# Tuning an antibody against a STAS domain

The surface this antibody covered is mostly helical, with a few loop residues alongside. It belongs to a STAS domain-containing protein from Methanomicrobiales, and it mixes hydrophobic side chains with small polar ones and the positive charges of arginine and lysine. Nothing here was measured in an experiment: both the structures and the effects on binding are computational predictions.

Target sequence: MTSENTEINLLHTLRKEAGSALKVDIWYEGEIWVFHPVGSIDTGTCGDLEVTLIEGIQQGMRWIVLDMTDVRYISSAGIRVLILGAKTLKQKNGELKLSTLNKTVEEIIQMTGLKKVIPVYPDNQSAIHSFSTKE

Starting antibody, heavy and light variable domains: VH: QVQLVQSGAEVKKPGASVKVSCKASGYTEDFDSMHWVRQAPGQGLEWMGRIDLDDGETKYAPRLQDRVTMTRDTSTSTVYMELSSLRSEDTAVYYCARQDLLSLEYWGQGTTVTVSS VL: DVVMTQSPLSLPVTLGQPASISCKSSQSLLAGGRLSLLNWFQQRPGQSPRRLIYETSNRSSGVPDRFSGSGSGTDFTLKISRVEAEDVGVYYCMQLSHFPPTFGQGTRLEIK

A model of the two together, with the target as the first chain:
């Protein structure tokens, strides 16, 4: 169970790094962290997401849901950040999962084959519950 | 860098089949796809299909789906395209092209297939 | 299938002058938002295609900045600000927004 002080420190750290065009809201449920970027993930914004993900993993996050509810578009640059995050987590016996893709983003994810590496769920709760299975 | 090396030129008679190989080297991602594109003499490019490198799933152009088969051999990093019931219209240069995320960044040197009676 | 129509099909250009190639799709390549997987390829004589532009306007690594892509929806343009001798070849647009992927007919660029 992540303490309230740990959440506050991580949010403070991420706020300093995310002073750019991409806002990333973060919350948690037990050991599962939910990252909620707001806006497009493209060449101009993907660096902010990358820093946020990597710093979270360095601070000990292992189970991350990326809530895509408010992501209207993702470019190749954004997709490379998702791949880096997923690989980094896998190396530490964690996992990155996506939730709530719109039709455009889902089509892009499908075209890249990324769905085979990063599981996708219809909503945050189904993604969160998937971590509590015995697998 | 990814490099794609294709098998050599082929001469076939109508009704035969041809199998072209494409061997990849260099850095690769498990979820990448290999596409096949052909170009008849003096003509443009025609997409034929793709094969996913991790599980072998295929999708083919609708007008070729009854005659084309794509397979892979993960142990040799090689993809194959087989076109059956060859016609003179199938005379073309056949290219493999590797998908990098959302585009076809890497291309093989091409394989000339000539179908003549 | 989405039909990709290029114009002109033949483009003689004087060295150092600009060139512009149009690519029009029979359906919008904007699917649900800002998704336009429109690519441009260059094929020099006797060579395999080489990617110039991906996602409508992004230059591939090693492509000179005299090449630029623009457009949205159904209308796309490749521009060469100052044509050089090495630019001779055939240029193709390709869409990846709709299955199956489709190419334009090609535009042959020649030095007059």
């Amino acid at each position: 169970m992540t303490s309230e002080n740990t959440e506050i420190n991580l949010l403070h750290t991420l706020r300093k790094e995310a002073g750019s065009a991409l806002k990333v809201d973060i919350w948690y449920e037990g050991e599962i962290w939910v990252f909620h970027p707001v806006g497009s993930i493209d060449t101009g914004t993907c660096g902010d997401l990358e820093v946020t993900l990597i710093e979270g993993i360095q601070q000990g996050m292992r189970w991350i849901v990326l809530d895509m509810t408010d992501v209207r578009y993702i470019s190749s640059a954004g997709i490379r950040v998702l791949i880096l995050g997923a690989k980094t987590l896998k190396q530490k016996n964690g996992e990155l999962k996506l939730s709530t893709l719109n039709k455009t983003v889902e089509e892009i994810i499908q075209m890249t084959g990324l769905k085979k590496v990063i599981p996708v769920y219809p909503d945050n709760q189904s993604a969160i519950h998937s971590f509590s299975t015995k697998e | 860098q990814v490099q794609l090396v294709q098998s050599g030129a082929e001469v076939k008679k109508p009704g035969a089949s041809v199998k072209v190989s494409c061997k990849a080297s260099g850095y690769t991602e498990d979820f990448d796809s290999m596409h096949w594109v052909r170009q008849a003499p003096g003509q443009g490019l025609e997409w034929m299909g793709r094969i996913d490198l991790d599980d072998g799933e295929t999708k083919y152009a609708p007008r070729l789906q009854d005659r084309v088969t794509m397979t892979r051999d993960t142990s040799t990093s090689t993809v194959y395209m087989e076109l059956s019931s060859l016609r003179s219209e199938d005379t073309a240069v056949y290219y493999c092209a590797r998908q990098d995320l959302l585009s076809l960044e890497y291309w093989g040197q091409g394989t000339t297939v000539t179908v003549s009676s | 299938d989405v039909v990709m129509t290029q114009s002109p099909l033949s483009l003689p250009v004087t060295l150092g002058q600009p060139a512009s190639i149009s690519c029009k799709s029979s359906q919008s390549l904007l699917a649900g938002g800002r998704l336009s997987l429109l690519n441009w390829f260059q094929q020099r004589p006797g060579q395999s295609p080489r990617r110039l532009i991906y996602e409508t306007s992004n230059r591939s690594s090693g492509v000179p900045d005299r090449f630029s892509g623009s457009g949205s929806g159904t209308d796309f343009t490749l521009k060469i600000s100052r044509v050089e001798a090495e630019d001779v070849g055939v240029y193709y647009c390709m869409q990846l927004s709709h299955f199956p992927p489709t190419f334009g007919q090609g535009t042959r660029l020649e030095i007059k």

Numbering runs sequentially along each chain, without following an antibody scheme. Antibody residues are marked heavy or light, and each mutant was compared with the parent sequence, meaning the best design up to that point.

1. The predicted effect of heavy L101Y on affinity was detrimental. Heavy Leu101, in CDR-H3, had rested against target Ser76, Ile79 and Arg80, whereas the tyrosine mutant could not be placed reliably on the target. A larger, rigid ring with a polar tip may fit poorly where leucine sat.

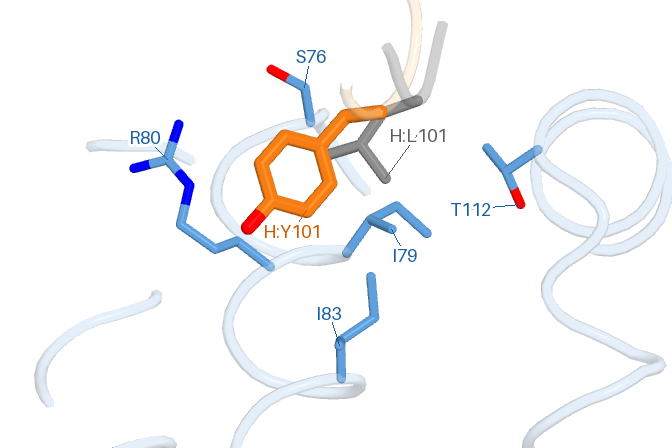
Heavy L101Y near target Ser76, Ile79 and Arg80, with the old side chain in gray, the new one in orange and target residues in blue. Only one of the repeated predictions is pictured each time, with dashes for its possible hydrogen bonds; the text counts only contacts that most of the models share.

2. Light E55D was predicted to impair binding. In CDR-L2, light Glu55 had made hydrogen bonds to both the backbone and the side chain of target Ser76. Aspartate keeps the charge but is one carbon shorter, so it may have lacked the reach, although the mutant gave no dependable structure to confirm this.

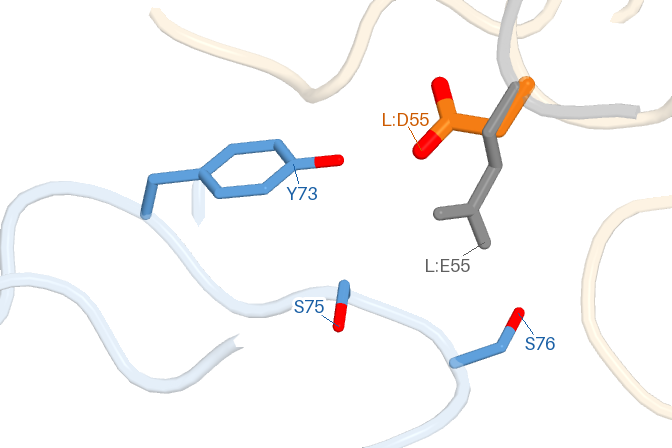
Light E55D, laid onto the parent's pose, with target Tyr73, Ser75 and Ser76.

3. With light R34G, predicted affinity improved. Light Arg34, in CDR-L1, had hydrogen-bonded to target Ser40 and leaned on target Tyr73. Glycine made no lasting contact, while light Glu55 gained packing against target Ser76. Losing contacts does not itself explain a gain, but a smaller, more flexible residue may have let the light chain settle better. The change was carried forward.

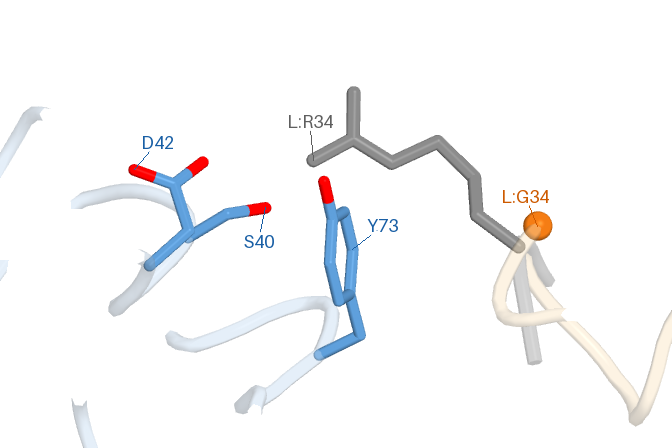
Light R34G with target Ser40, Asp42 and Tyr73.

4. Within CDR-H1, the heavy S33F change increased computed affinity. The serine had no consistent contact with the target, but phenylalanine lay against target Thr112 and Gly113. Glycine leaves its backbone exposed, which probably offered a good resting place for a flat ring. This mutant became the parent sequence.

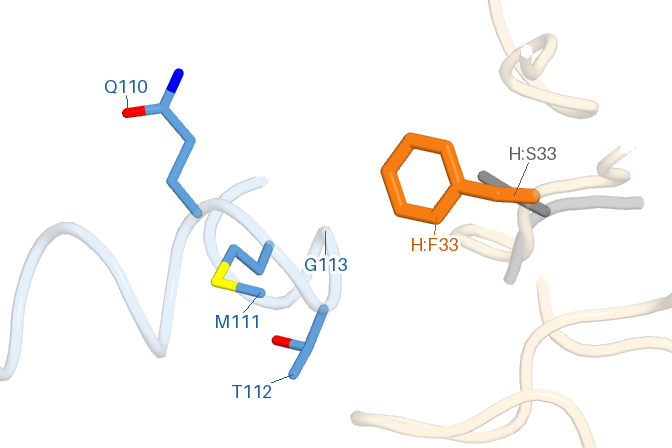
Heavy S33F with target Met111, Thr112 and Gly113.

5. The heavy L101A mutant was expected to bind far less tightly than the parent sequence. Alanine lacks the branched end that leucine had set against target Ser76, Ile79 and Arg80, and no trustworthy binding arrangement emerged. Together with the tyrosine result, this suggests a site suited to a medium-sized hydrophobic side chain.

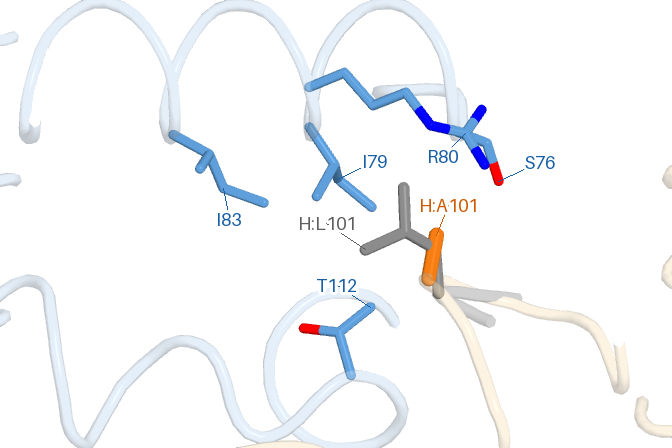
Heavy L101A with target Ser76, Ile79 and Arg80.

6. In the model, the heavy L102I mutant engaged the target less strongly than the parent sequence did. This CDR-H3 leucine had touched target Ser76, Ile79, Ile108, Met111 and Thr112, of which isoleucine kept only Met111. Heavy Phe33 also lost its contact with target Thr112, and heavy Asp54 its salt bridge to target Lys116. Isoleucine is the same size as leucine but branches closer to the backbone, so shape was the likely problem.

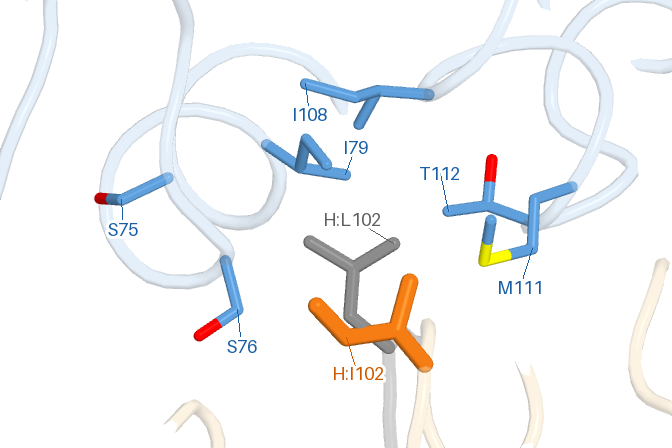
Heavy L102I with target Ser76, Ile79, Ile108, Met111 and Thr112.

7. For heavy Y27Q, essentially no effect on affinity was expected. Heavy Tyr27, in CDR-H1, had formed a hydrogen bond with target Lys87, and glutamine found no stable partner on the target. That bond apparently contributed little, as is common when water can take its place. The parent sequence kept its tyrosine.

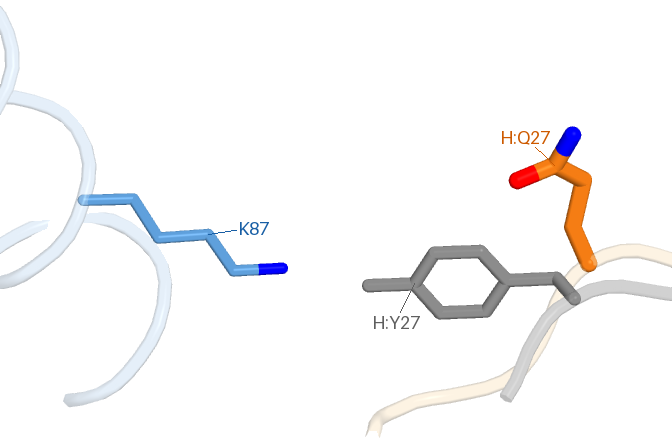
Heavy Y27Q with target Lys87.

8. Light T56I was predicted to impair binding severely. Light Thr56, in CDR-L2, had no persistent target contact, and the mutant's position on the target was uncertain, so contacts do not explain the loss. One possibility is that isoleucine disturbed the loop carrying the neighbouring light Glu55.

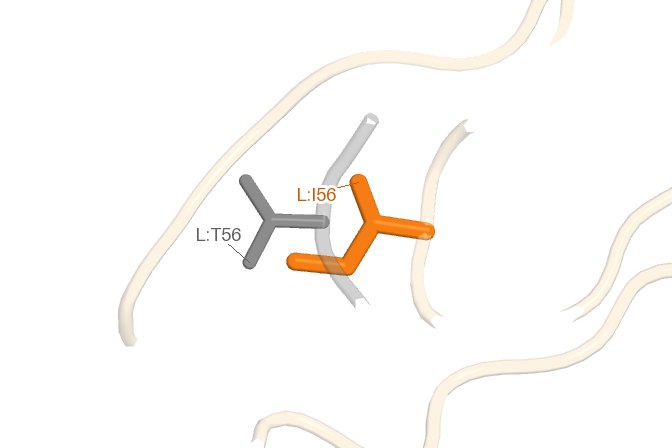
Light T56I, with no target residue close enough to be drawn.

9. With light G34M, predicted affinity was compromised. Glycine had only grazed target Tyr73, and methionine made no sustained contact in return for its bulk. Since glycine outranked both arginine and methionine, this part of CDR-L1 may need either space or backbone freedom.

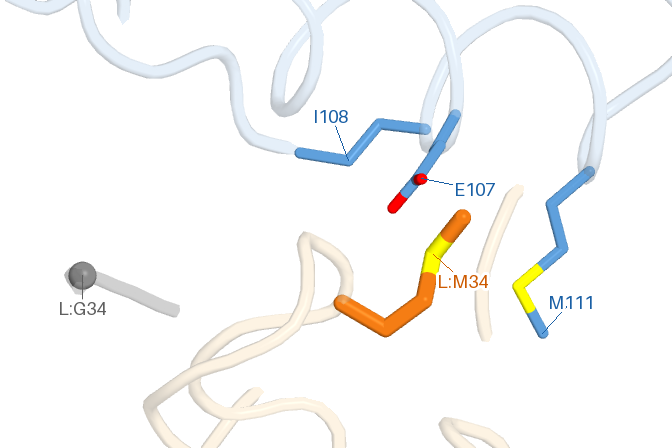
Light G34M, with the parent laid onto the new pose, near target Glu107, Ile108 and Met111.

10. Within CDR-H1, the heavy F31T change decreased computed affinity. The phenylalanine ring had spanned target Gly113, Leu114, Lys116 and Val117, but threonine reached only the last of these. The salt bridge from heavy Asp54 to target Lys116 also disappeared. A small polar side chain seems to have been unable to cover such a broad patch.

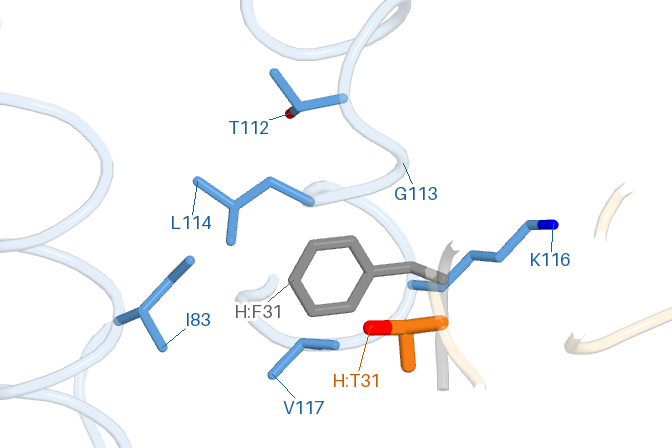
Heavy F31T with target Gly113, Leu114, Lys116 and Val117.

11. The light L96W mutant was expected to bind more tightly than the parent sequence. In CDR-L3, leucine had only brushed target Met111, whereas tryptophan packed against it. Heavy Phe31 gained contact with target Thr112 as heavy Phe33 lost it, and heavy Asp54 stopped packing against target Lys116. Methionine pairs well with aromatic rings, which plausibly accounts for the net gain. The tryptophan was kept.

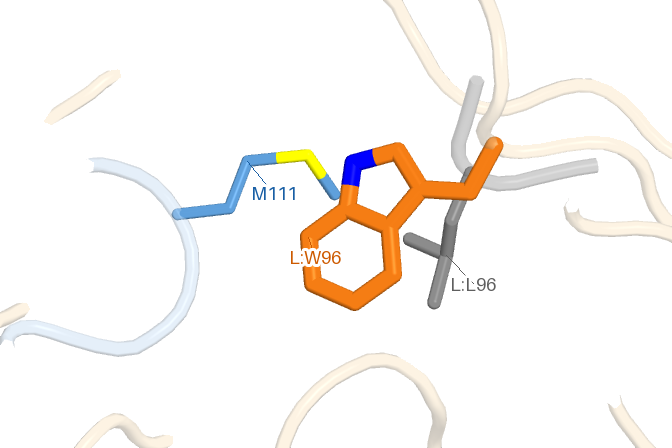
Light L96W with target Met111.

12. As modelled, the light A31L mutant engaged the target more strongly than the parent sequence did. This CDR-L1 alanine had scarcely reached target Thr104, while leucine settled against target Ile108. The new hydrophobic contact appears to have outweighed the loss of a backbone hydrogen bond between light Gly32 and target Thr104. The change joined the parent sequence.

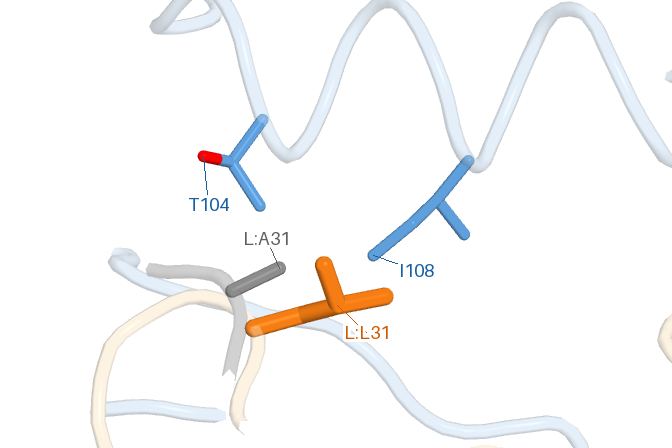
Light A31L with target Thr104 and Ile108.

13. The predicted effect of heavy D52E on affinity was negligible. In CDR-H2, glutamate preserved the aspartate's salt bridge to target Lys116 and also packed against that lysine. Heavy Asp55 gained a bridge to it too, but heavy Phe31 lost contact with target Ile83 and Leu114. These shifts may have cancelled out, and the change was not kept.

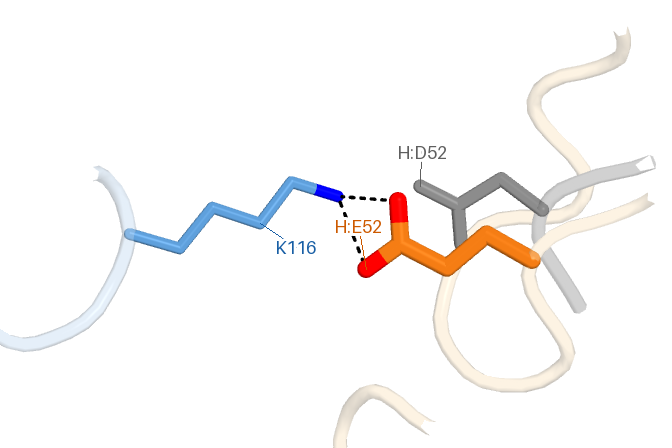
Heavy D52E with target Lys116.

14. Heavy D54N was predicted to leave binding about where it was. Replacing this CDR-H2 acid with a neutral amide removed its salt bridge to target Lys116, but heavy Asp55 and heavy Glu57 each formed one instead. The neighbouring acids seem able to cover for a missing charge. The parent sequence stayed as it was.

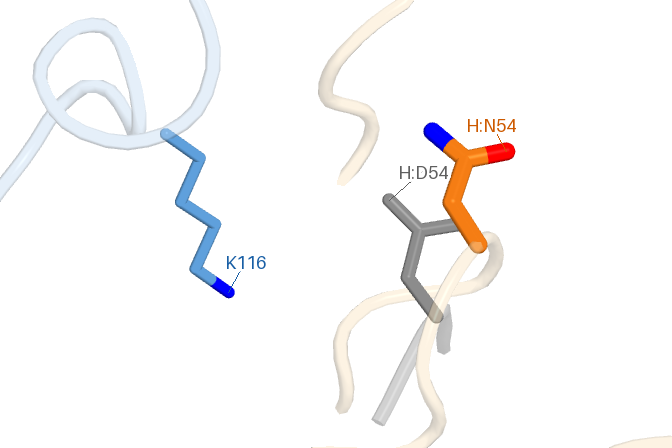
Heavy D54N with target Lys116.

15. With light L37A, predicted affinity was badly compromised. Light Leu37, in CDR-L1, had pressed against target Met111, a contact alanine did not maintain. Light Trp96 also came away from that methionine, and heavy Leu102 from target Ile79 and Ile108, although heavy Asp55 gained a salt bridge to target Lys116. The spread of the losses suggests that light Leu37 supported a hydrophobic cluster involving both antibody chains.

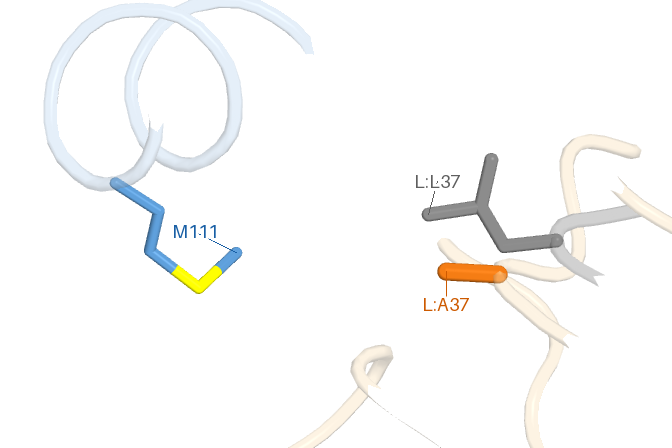
Light L37A with target Met111.

16. Within CDR-L1, the light L35P change lowered computed affinity. Leucine had lain against target Tyr73 and Ser75. Proline kept the tyrosine contact and added a backbone hydrogen bond there, but lost the serine. Elsewhere, light Leu31 gained contact with target Tyr73, and heavy Asp54 lost its bridge to target Lys116. These mixed shifts give no clear explanation, though proline's rigidity may have reshaped the loop.

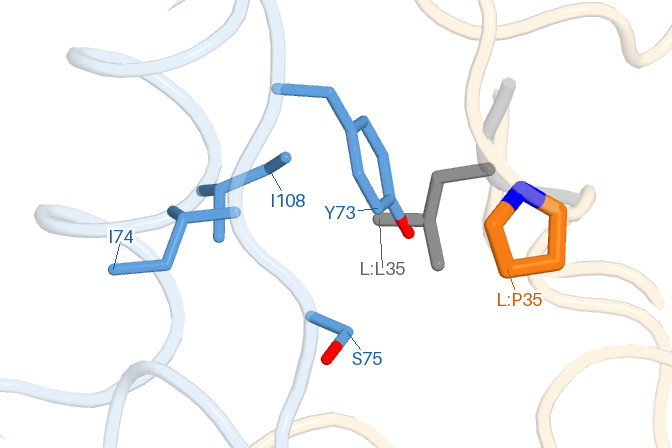
Light L35P with target Tyr73, Ile74, Ser75 and Ile108.

17. The heavy D100E mutant was expected to bind about as well as the parent sequence. Both acids formed a salt bridge from CDR-H3 to target Arg80, whose long, flexible side chain could probably accommodate the extra carbon. Aspartate was retained.

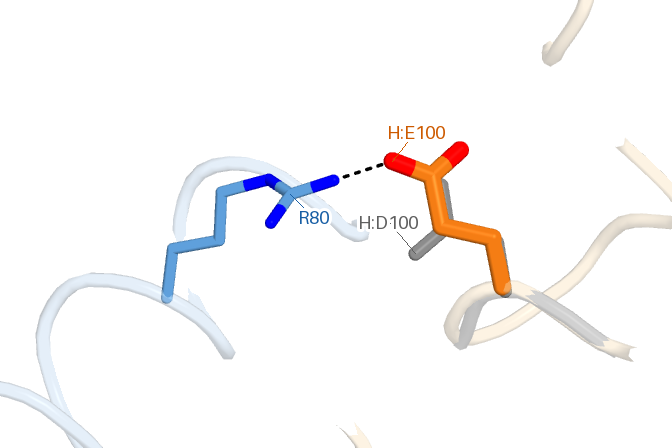
Heavy D100E with target Arg80.

The best design overall combined heavy S33F with light A31L, R34G and L96W. It was predicted to bind far better than the starting antibody, and its interface was modelled with confidence.

Final sequence: VH: QVQLVQSGAEVKKPGASVKVSCKASGYTEDFDFMHWVRQAPGQGLEWMGRIDLDDGETKYAPRLQDRVTMTRDTSTSTVYMELSSLRSEDTAVYYCARQDLLSLEYWGQGTTVTVSS VL: DVVMTQSPLSLPVTLGQPASISCKSSQSLLLGGGLSLLNWFQQRPGQSPRRLIYETSNRSSGVPDRFSGSGSGTDFTLKISRVEAEDVGVYYCMQWSHFPPTFGQGTRLEIK

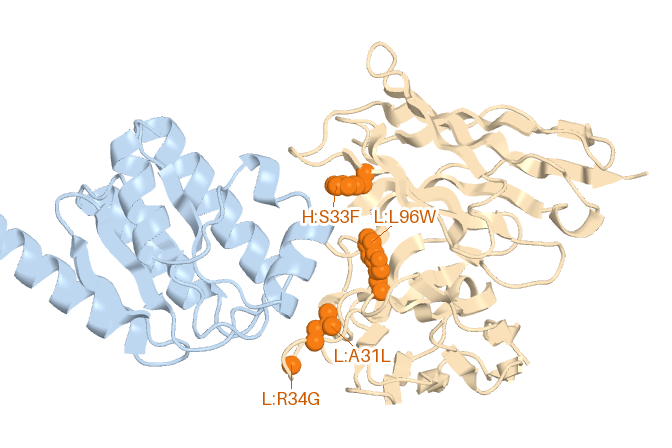
The whole final complex, with the target in pale blue, the antibody in pale orange and the side chains that differ from the start as orange spheres.

Against this target, the predictions favor a closely fitted hydrophobic centre. Leucines at heavy 101 and 102 covered the surface around target Ile79, Ile108 and Met111, while light Leu37 and light Trp96 added packing on that methionine. Phenylalanines at heavy 31 and 33 extended the coverage around target Gly113, and leucines at light 31 and 35 reached target Ile108 and Tyr73, respectively.

Around that centre, the predictions favor glutamate at light 55 to hydrogen-bond with target Ser76, and glycine at light 34. The acids facing target Arg80 and Lys116 were more forgiving: either length served at heavy 52 and 100, and heavy 54 could lose its charge with other acids nearby. The models argue against shrinking or reshaping the packing leucines, trading heavy Phe31 for a small polar residue, shortening light Glu55 or putting a long side chain at light 34. They also favor keeping light Thr56 over isoleucine, a reminder that a residue can matter without holding on to the target itself.